# Mutating a nanobody against a bacterial nucleotidyltransferase domain

The target is a bacterial protein containing a nucleotidyltransferase domain. The binding site combines a helical face, a neighboring loop and a strand near the end of the chain.

Target sequence: MIKKNENPSNGLSQDDKESIVRILLEQKTIEKILLFGSRARKDYKSTSDIDIAIVDAQWTDRDINLAKDALEEKIKTPLKIDLVNYHGLKNERLKQHILGDGQVLYDSRKNP

Starting nanobody: QVQLQESGGGLVQPGGSLRLSCAASGSTFGFISMGWYRQTPGNQRELVATINSIGRTNYADSLKGRFTISRENAENTVYLQMNSLKPEDTAIYYCKYLKFGSSGYPESYWGQGTQVTVSS

Predicted starting complex, target first:
Amino acid sequence: MIKKNENPSNGLSQDDKESIVRILLEQKTIEKILLFGSRARKDYKSTSDIDIAIVDAQWTDRDINLAKDALEEKIKTPLKIDLVNYHGLKNERLKQHILGDGQVLYDSRKNP
Amino acid sequence: QVQLQESGGGLVQPGGSLRLSCAASGSTFGFISMGWYRQTPGNQRELVATINSIGRTNYADSLKGRFTISRENAENTVYLQMNSLKPEDTAIYYCKYLKFGSSGYPESYWGQGTQVTVSS
């Protein structure tokens, strides 16, 4: 029997992380994808939402909405995924928290 | 490892057309998207067009209507049809391939570039 592996720092399985990143990158190029919120702060519950920020100056609110639709259609996890456009946020305190607490799921400038 | 072979560049008069192609070979499993970028001397590479694994396309705003990207899935080849070419389209055009690697992280591969020159 194969056990599901979850990252202890945020509670995401490798499969869920890869699926989120794949579905998002299939929509449009992205400079950076950040996980934020309770999972990034390590104060999450198993039922906590997955809070994702797209950091890319070329992304529009329309792109976010299309990406949300794609996630809802394709993702297998029952958890709610909240997706925000980092550069479109007007709340500077939230933007600072996203950058300060955020865990990098993808950075286009880095190959492993 | 992914190798990209670009072709179709050259010299063309203003108003003319060119069709670029980029064939991907090697370890192409995990495909996410392919696209075209262009670069002029002294500037960073800029996006031209992308096409993803589900066939969705995206274009730089300034190029909409003149350029069309398409993909032949069985051949791992993308094409850029460039119509109504202008002198400002002169650049080296680079193919980019994005896939998941064995580590589960996306990896980018670049072609060597093909020169497009629009001049009378």

Numbering runs sequentially along each chain, without an antibody scheme. All structures and changes in binding described here are predicted, and none is measured.

At the start, the nanobody's CDR1 lies against target R22, L25 and E26, and CDR2 meets target E26, Q27 and K28. CDR3 spans the helix from target E18 to L25 and reaches target Y106, D107, N111 and P112. Each mutant is made from, and compared with, the best design so far, called the incumbent.

## R56F/L98F/Y105R

How does the nanobody fare with R56F/L98F/Y105R? It scores far below the starting design, which remains the incumbent.

Binder R56 originally hydrogen-bonds to target Q27, and binder L98 rests on target L25. Binder Y105 lies against target Y106 and P112 and bonds to the backbone of target D107. The mutant has no reliable bound structure, so the loss cannot be traced to one mutation.

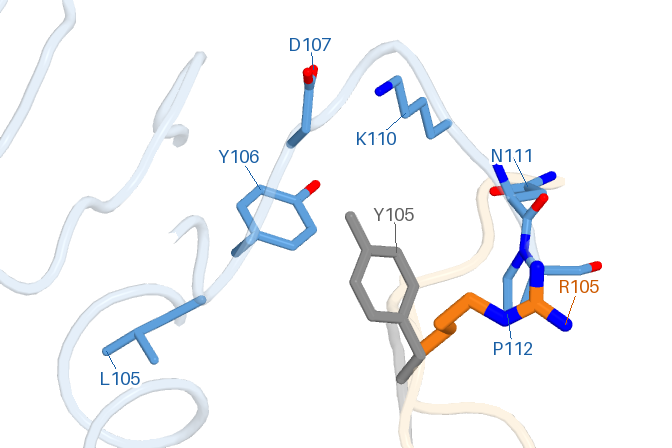
Y105R, overlaid on the earlier pose near target Y106, D107 and P112, with the old side chain gray, the new one orange and target residues blue. Here and below, any dashes link polar atoms that lie close in one sampled model; the text counts only contacts that most of the models share.

## S103D

What does S103D in CDR3 do? It is predicted to weaken binding greatly.

Binder S103 only grazes target Q14 and P112, yet with aspartate there the nanobody cannot be placed with confidence. The added negative charge may be unwelcome, but such faint contacts do not explain the result.

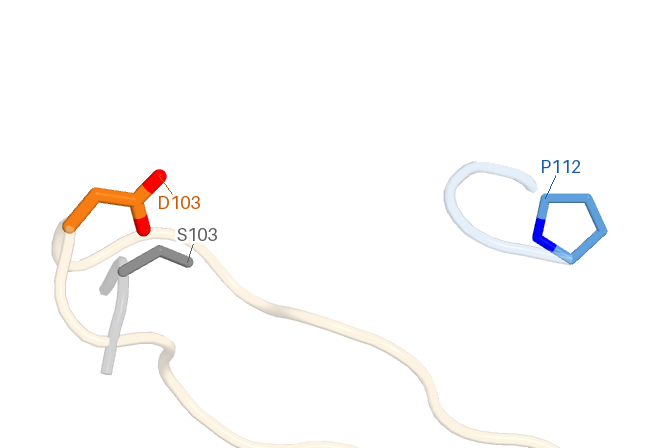
S103D beside target P112.

## F31L/G101S/Y105D

What follows from F31L/G101S/Y105D? The predicted effect is strongly negative, and the binding mode becomes uncertain.

Binder F31 bonds to target R22 through its backbone, which leucine could also do, and binder G101 has no lasting contact. Replacing the ring of binder Y105 with a small, charged aspartate is a plausible cause, though it is not tested alone.

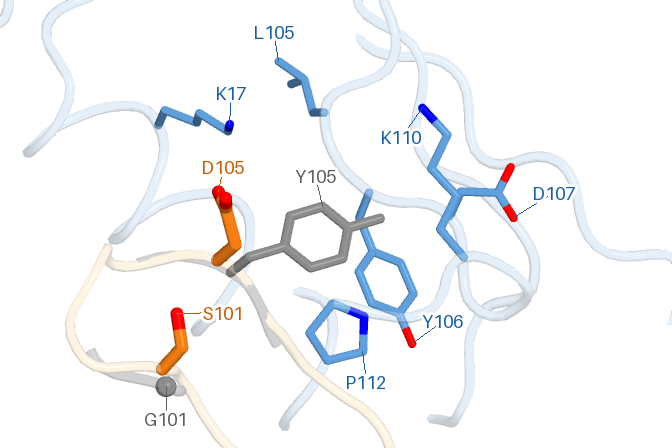
Y105D and G101S near target K17, Y106, D107 and P112.

## G30N/R56Q/F100Q

How does G30N/R56Q/F100Q compare? It scores far below the incumbent and yields no trustworthy complex.

In the incumbent, binder G30 brushes target R22, binder R56 bonds to target Q27, and binder F100 covers target E18, V21 and R22. A polar glutamine may cover that helical surface poorly, but any of the mutations could contribute.

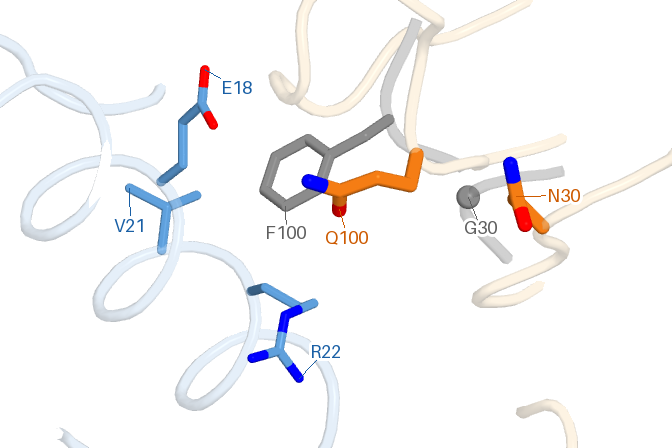
F100Q and G30N by target E18, V21 and R22.

## N52S/N58L/L98F

What happens with N52S/N58L/L98F? The mutant is predicted to bind much more tightly and becomes the incumbent.

Binder S52 keeps the asparagine's packing and backbone hydrogen bond with target E26. Binder L58 gives up a bond to the backbone of target Q27 but lies along both target K28 and T29. Binder F98 reaches target Y106 as well as L25, so the larger ring may bridge helix and strand.

Elsewhere, binder I54 gains contact with target E26, while binder Y105 leaves target P112. The credit belongs to the set, although L98F evidently need not be harmful, despite its presence in the first mutant.

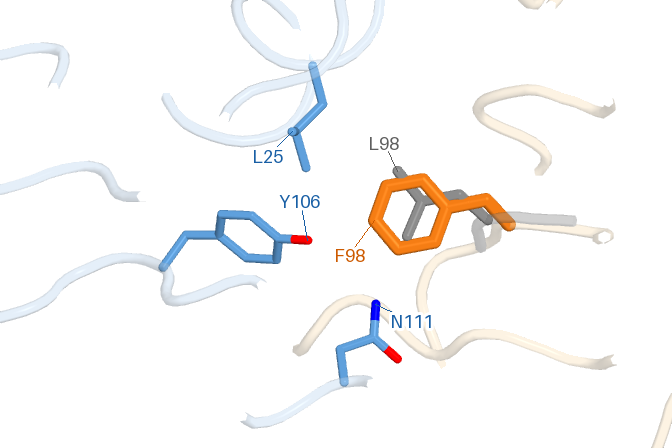
L98F among target L25, Y106 and N111.

## L58Q

What is the effect of L58Q in CDR2? It is predicted to strengthen binding, and this mutant takes over as incumbent.

Glutamine preserves the leucine's contacts with target K28 and T29 and adds hydrogen bonds to both the backbone and side chain of T29. It probably suits this polar loop because it has an amide, like the original asparagine, with an extra carbon of reach.

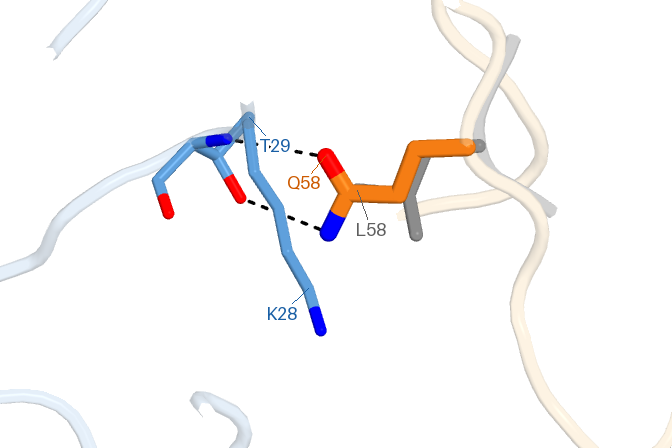
L58Q against target K28 and T29.

## F98N

Where does F98N in CDR3 leave the design? It scores far below the incumbent.

The phenylalanine lies on target L25 and Y106, whereas the small, polar asparagine holds no consistent contact. Binder Y105 also loses its contact with target Y106 and its bond to target D107. This single mutation suggests that hydrophobic bulk at position 98 both covers the target and steadies the rest of CDR3.

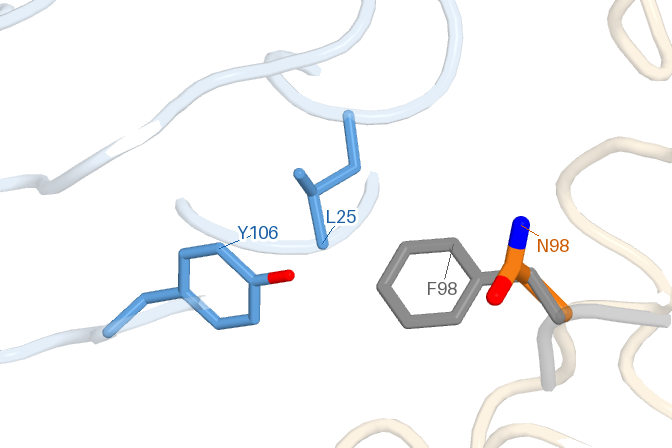
F98N opposite target L25 and Y106.

## G104H/Y105I/P106N

How does CDR3 respond to G104H/Y105I/P106N? The mutant is predicted to bind far more weakly.

Binder H104 presses against target E18 and hydrogen-bonds to it, where glycine scarcely makes contact. However, binder I105 keeps none of the tyrosine's interactions. Binder N106 still touches target Y106 but loses the proline's contact with target L25 and its backbone bond to target N111. These losses appear to outweigh the new bond.

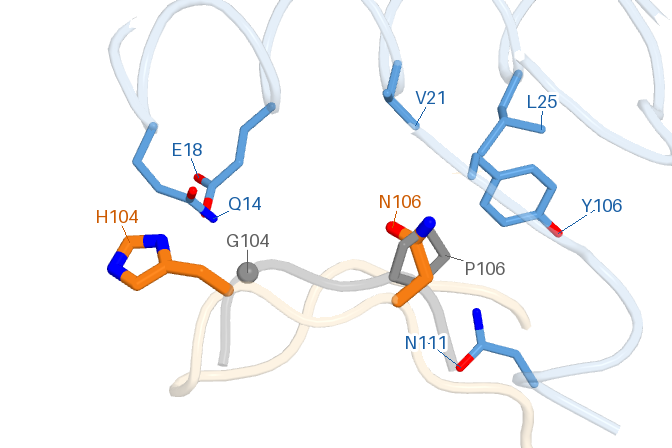
P106N and G104H near target E18, L25, Y106 and N111.

## F98L/F100T/G104E

What comes of F98L/F100T/G104E? The predicted effect is negative.

Binder E104 gains a salt bridge and a backbone hydrogen bond with target K17. Meanwhile, binder L98 no longer reaches target Y106, and binder T100 keeps target R22 but loses V21. Binder P106 picks up target V21, and binder Y105 gains target L105 and K110 while losing its bond to D107. The new charge pair seems insufficient to offset that lost bond and the smaller side chains.

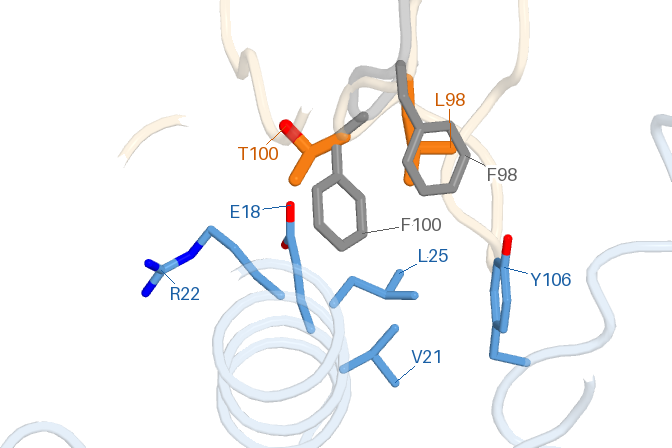
F100T and F98L facing target V21, R22, L25 and Y106.

## F100M

What does F100M change? This mutant scores above the incumbent and replaces it.

Phenylalanine contacts target V21 and R22. Methionine instead lies against target E18 and R22, and binder P106 now covers target V21. A flexible, nonpolar chain may fit better along the carbon stems of these charged residues while leaving room for the proline.

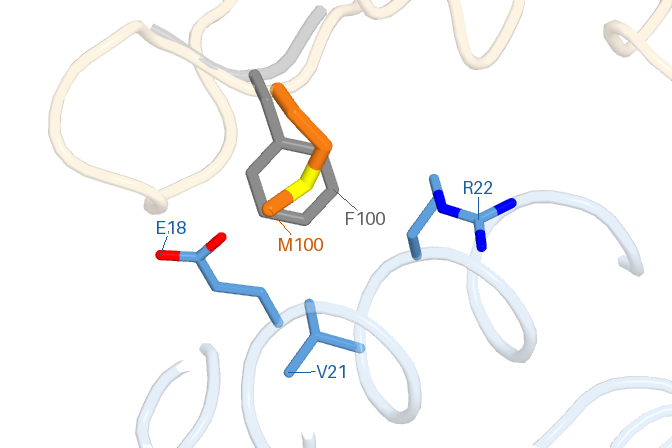
F100M alongside target E18, V21 and R22.

## R56I/G104S/Y105M

How does R56I/G104S/Y105M perform? It is predicted to bind more weakly than the incumbent.

Binder I56 still touches target Q27 but cannot make the arginine's hydrogen bond. Binder S104 gains packing and a bond with target E18. Binder M105 merely skims target K17 and L105, giving up the tyrosine's hold on target Y106, D107 and P112. Again, a gain at position 104 does not appear to cover losses elsewhere.

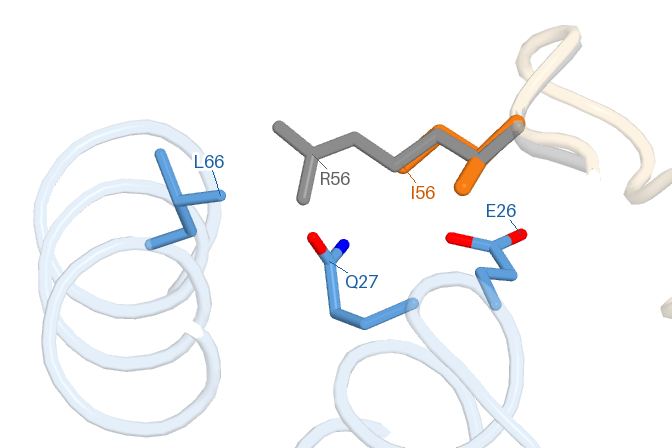
R56I near target E26, Q27 and L66.

## S52Q

What difference does S52Q in CDR2 make? It scores about level with the incumbent, which stays in place.

Glutamine moves the hydrogen bond from the backbone of target E26 to that of L25, and touches target K28 as well as E26. However, binder S53 loses its bond to target E26. Binder R56 stops packing against target Q27 and sits near the like charges of target K28 and R62. Gains and losses seem to cancel.

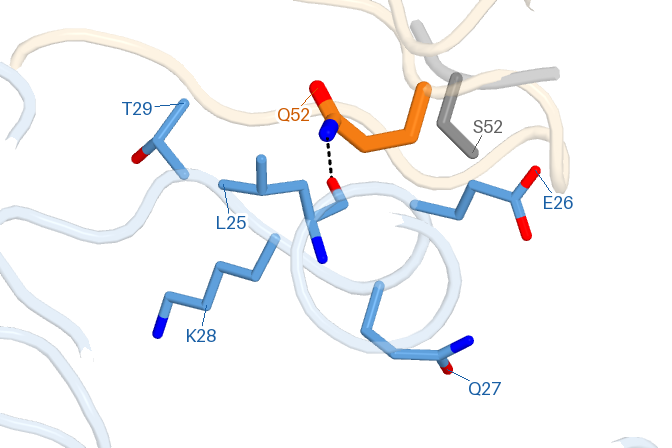
Position 52's mutation, S52Q, beside target L25, E26 and K28.

## S52T/M100F/Y105R

What is the result of S52T/M100F/Y105R? The predicted effect is large and negative.

Binder T52 reproduces the serine's contacts with target E26. Binder F100 lies on target V21, R22 and L25, while binder P106 loses V21, fitting the idea that they compete for it. Binder R105 finds no stable partner. Undoing F100M probably costs something, and losing the tyrosine likely adds to it.

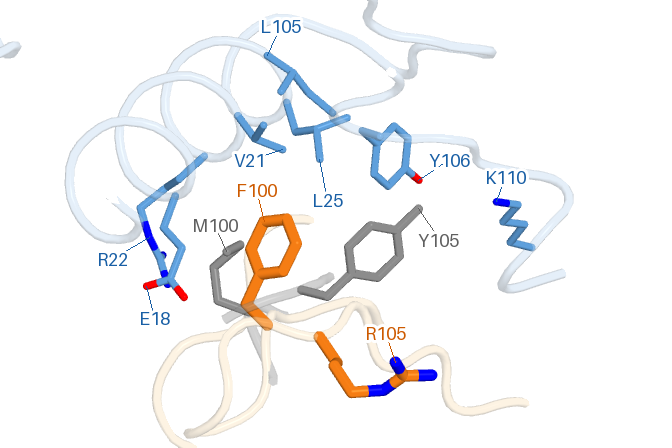
M100F and Y105R near target V21, R22, L25 and Y106.

## M100W/Y105R/P106L

Where does M100W/Y105R/P106L stand? It scores far below the incumbent.

Binder W100 contacts target E18 and V21 but lets go of R22. Binder L106 retains target L25 and Y106 but not V21, and lacks the proline ring that restrains the backbone. Binder R105 again replaces the tyrosine's interactions with nothing lasting. The share of each mutation is unresolved.

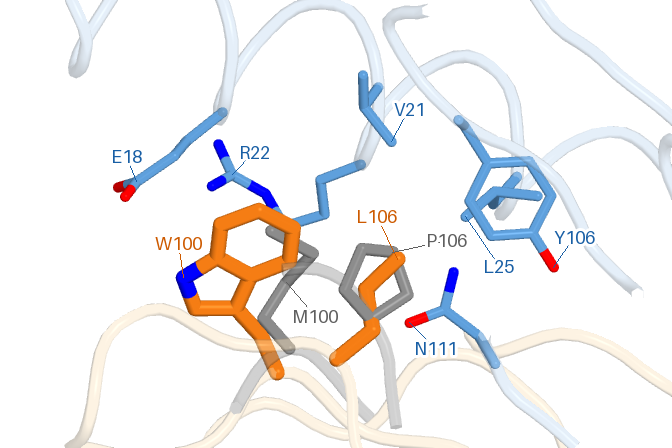
P106L and M100W against target E18, V21, L25 and Y106.

## S53Y/S103R/Y105N

What does S53Y/S103R/Y105N do? It is predicted to weaken binding sharply.

Binder Y53 leans on target E26 without the serine's hydrogen bond, and binder R56 loses its packing against target Q27. Binder R103 stays peripheral, just grazing target Q14. Binder N105 only brushes target K17, so the tyrosine's grip on the strand and tail is gone, which may be the main cost.

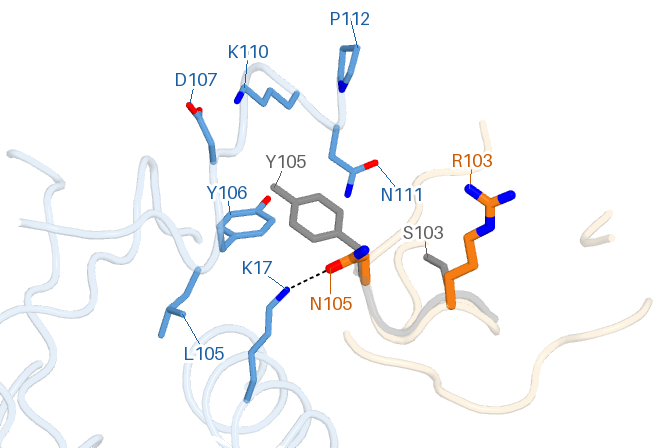
Y105N and S103R near target K17, Y106, D107 and P112.

## I32V

How much does I32V in CDR1 matter? The mutant is predicted to bind more weakly.

Valine is one carbon smaller and still touches target L25 and E26. The lost contacts are in CDR3: binder Y105 releases target Y106 and D107, and binder P106 leaves target V21. The fuller isoleucine may help seat the nanobody so that CDR3 can reach them.

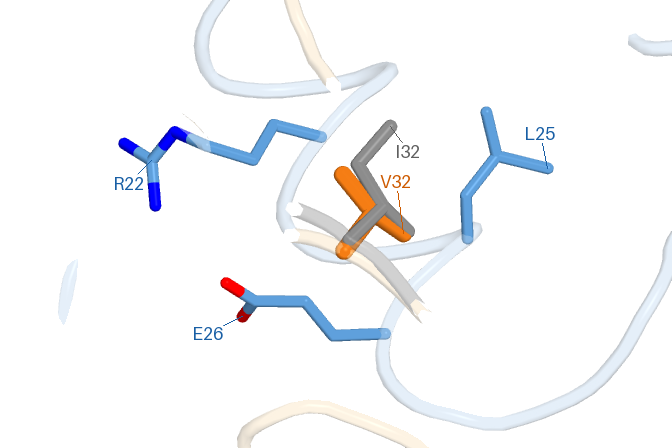
I32V beside target R22, L25 and E26.

## I32L/M100T/P106Y

What happens with I32L/M100T/P106Y? It scores far below the incumbent, and no dependable bound arrangement emerges.

These mutations reshape binder I32 over target L25 and E26, shorten binder M100 over target E18 and R22, and put a bulky ring in place of binder P106 over target V21, L25 and Y106. The fit against the helix may be disrupted, but there are no reliable new contacts to confirm it.

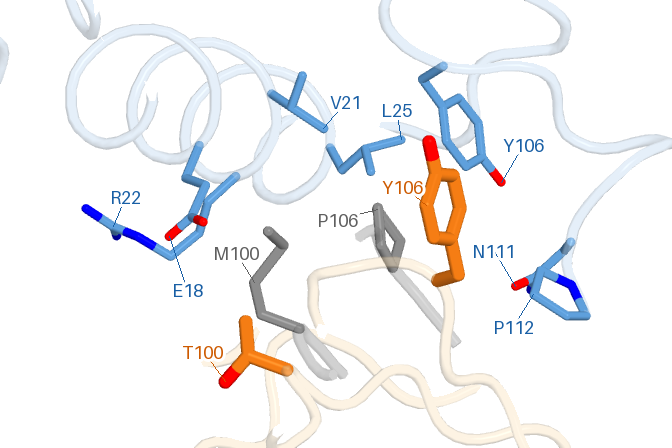
P106Y and M100T, overlaid on the earlier pose near target E18, V21, R22, L25 and Y106.

## The overall best design

The best design carries N52S/N58Q/L98F/F100M. It is predicted to bind much more tightly than the starting nanobody, and its interface is modelled with confidence.

Final nanobody: QVQLQESGGGLVQPGGSLRLSCAASGSTFGFISMGWYRQTPGNQRELVATISSIGRTQYADSLKGRFTISRENAENTVYLQMNSLKPEDTAIYYCKYFKMGSSGYPESYWGQGTQVTVSS

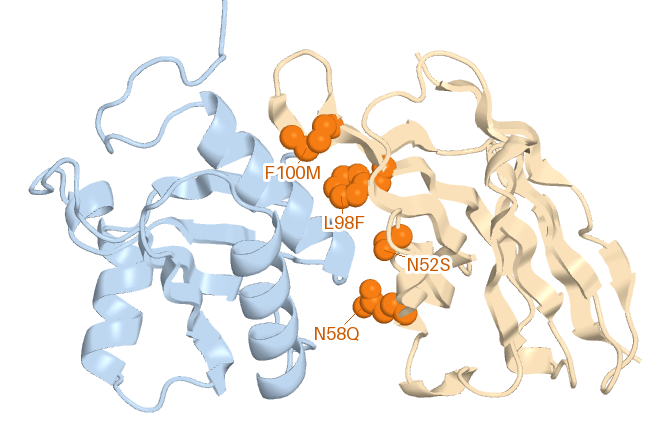
The whole final complex, with the target pale blue, the binder pale orange and side chains that differ from the start as orange spheres.

## What this target wants from a binder

The predictions favor a hydrophobic core over target V21, L25 and Y106, supplied by binder I32, F98 and P106. Shrinking position 32 or putting a small polar residue at 98 lowers predicted binding. At position 100, flexible methionine is preferred to phenylalanine along target E18 and R22.

They also favor keeping binder Y105, with its ring against target Y106 and P112 and its hydrogen bond to the backbone of target D107. Every mutant replacing it, or binder P106, scores lower, although all carry other mutations too.

In CDR2, the favored side chains form hydrogen bonds: binder S52 and S53 with target E26, binder R56 with target Q27, and binder Q58 with target T29. Position 52 also tolerates glutamine. The predictions argue against aspartate at binder position 103, and against trading core contacts for new polar ones at binder position 104.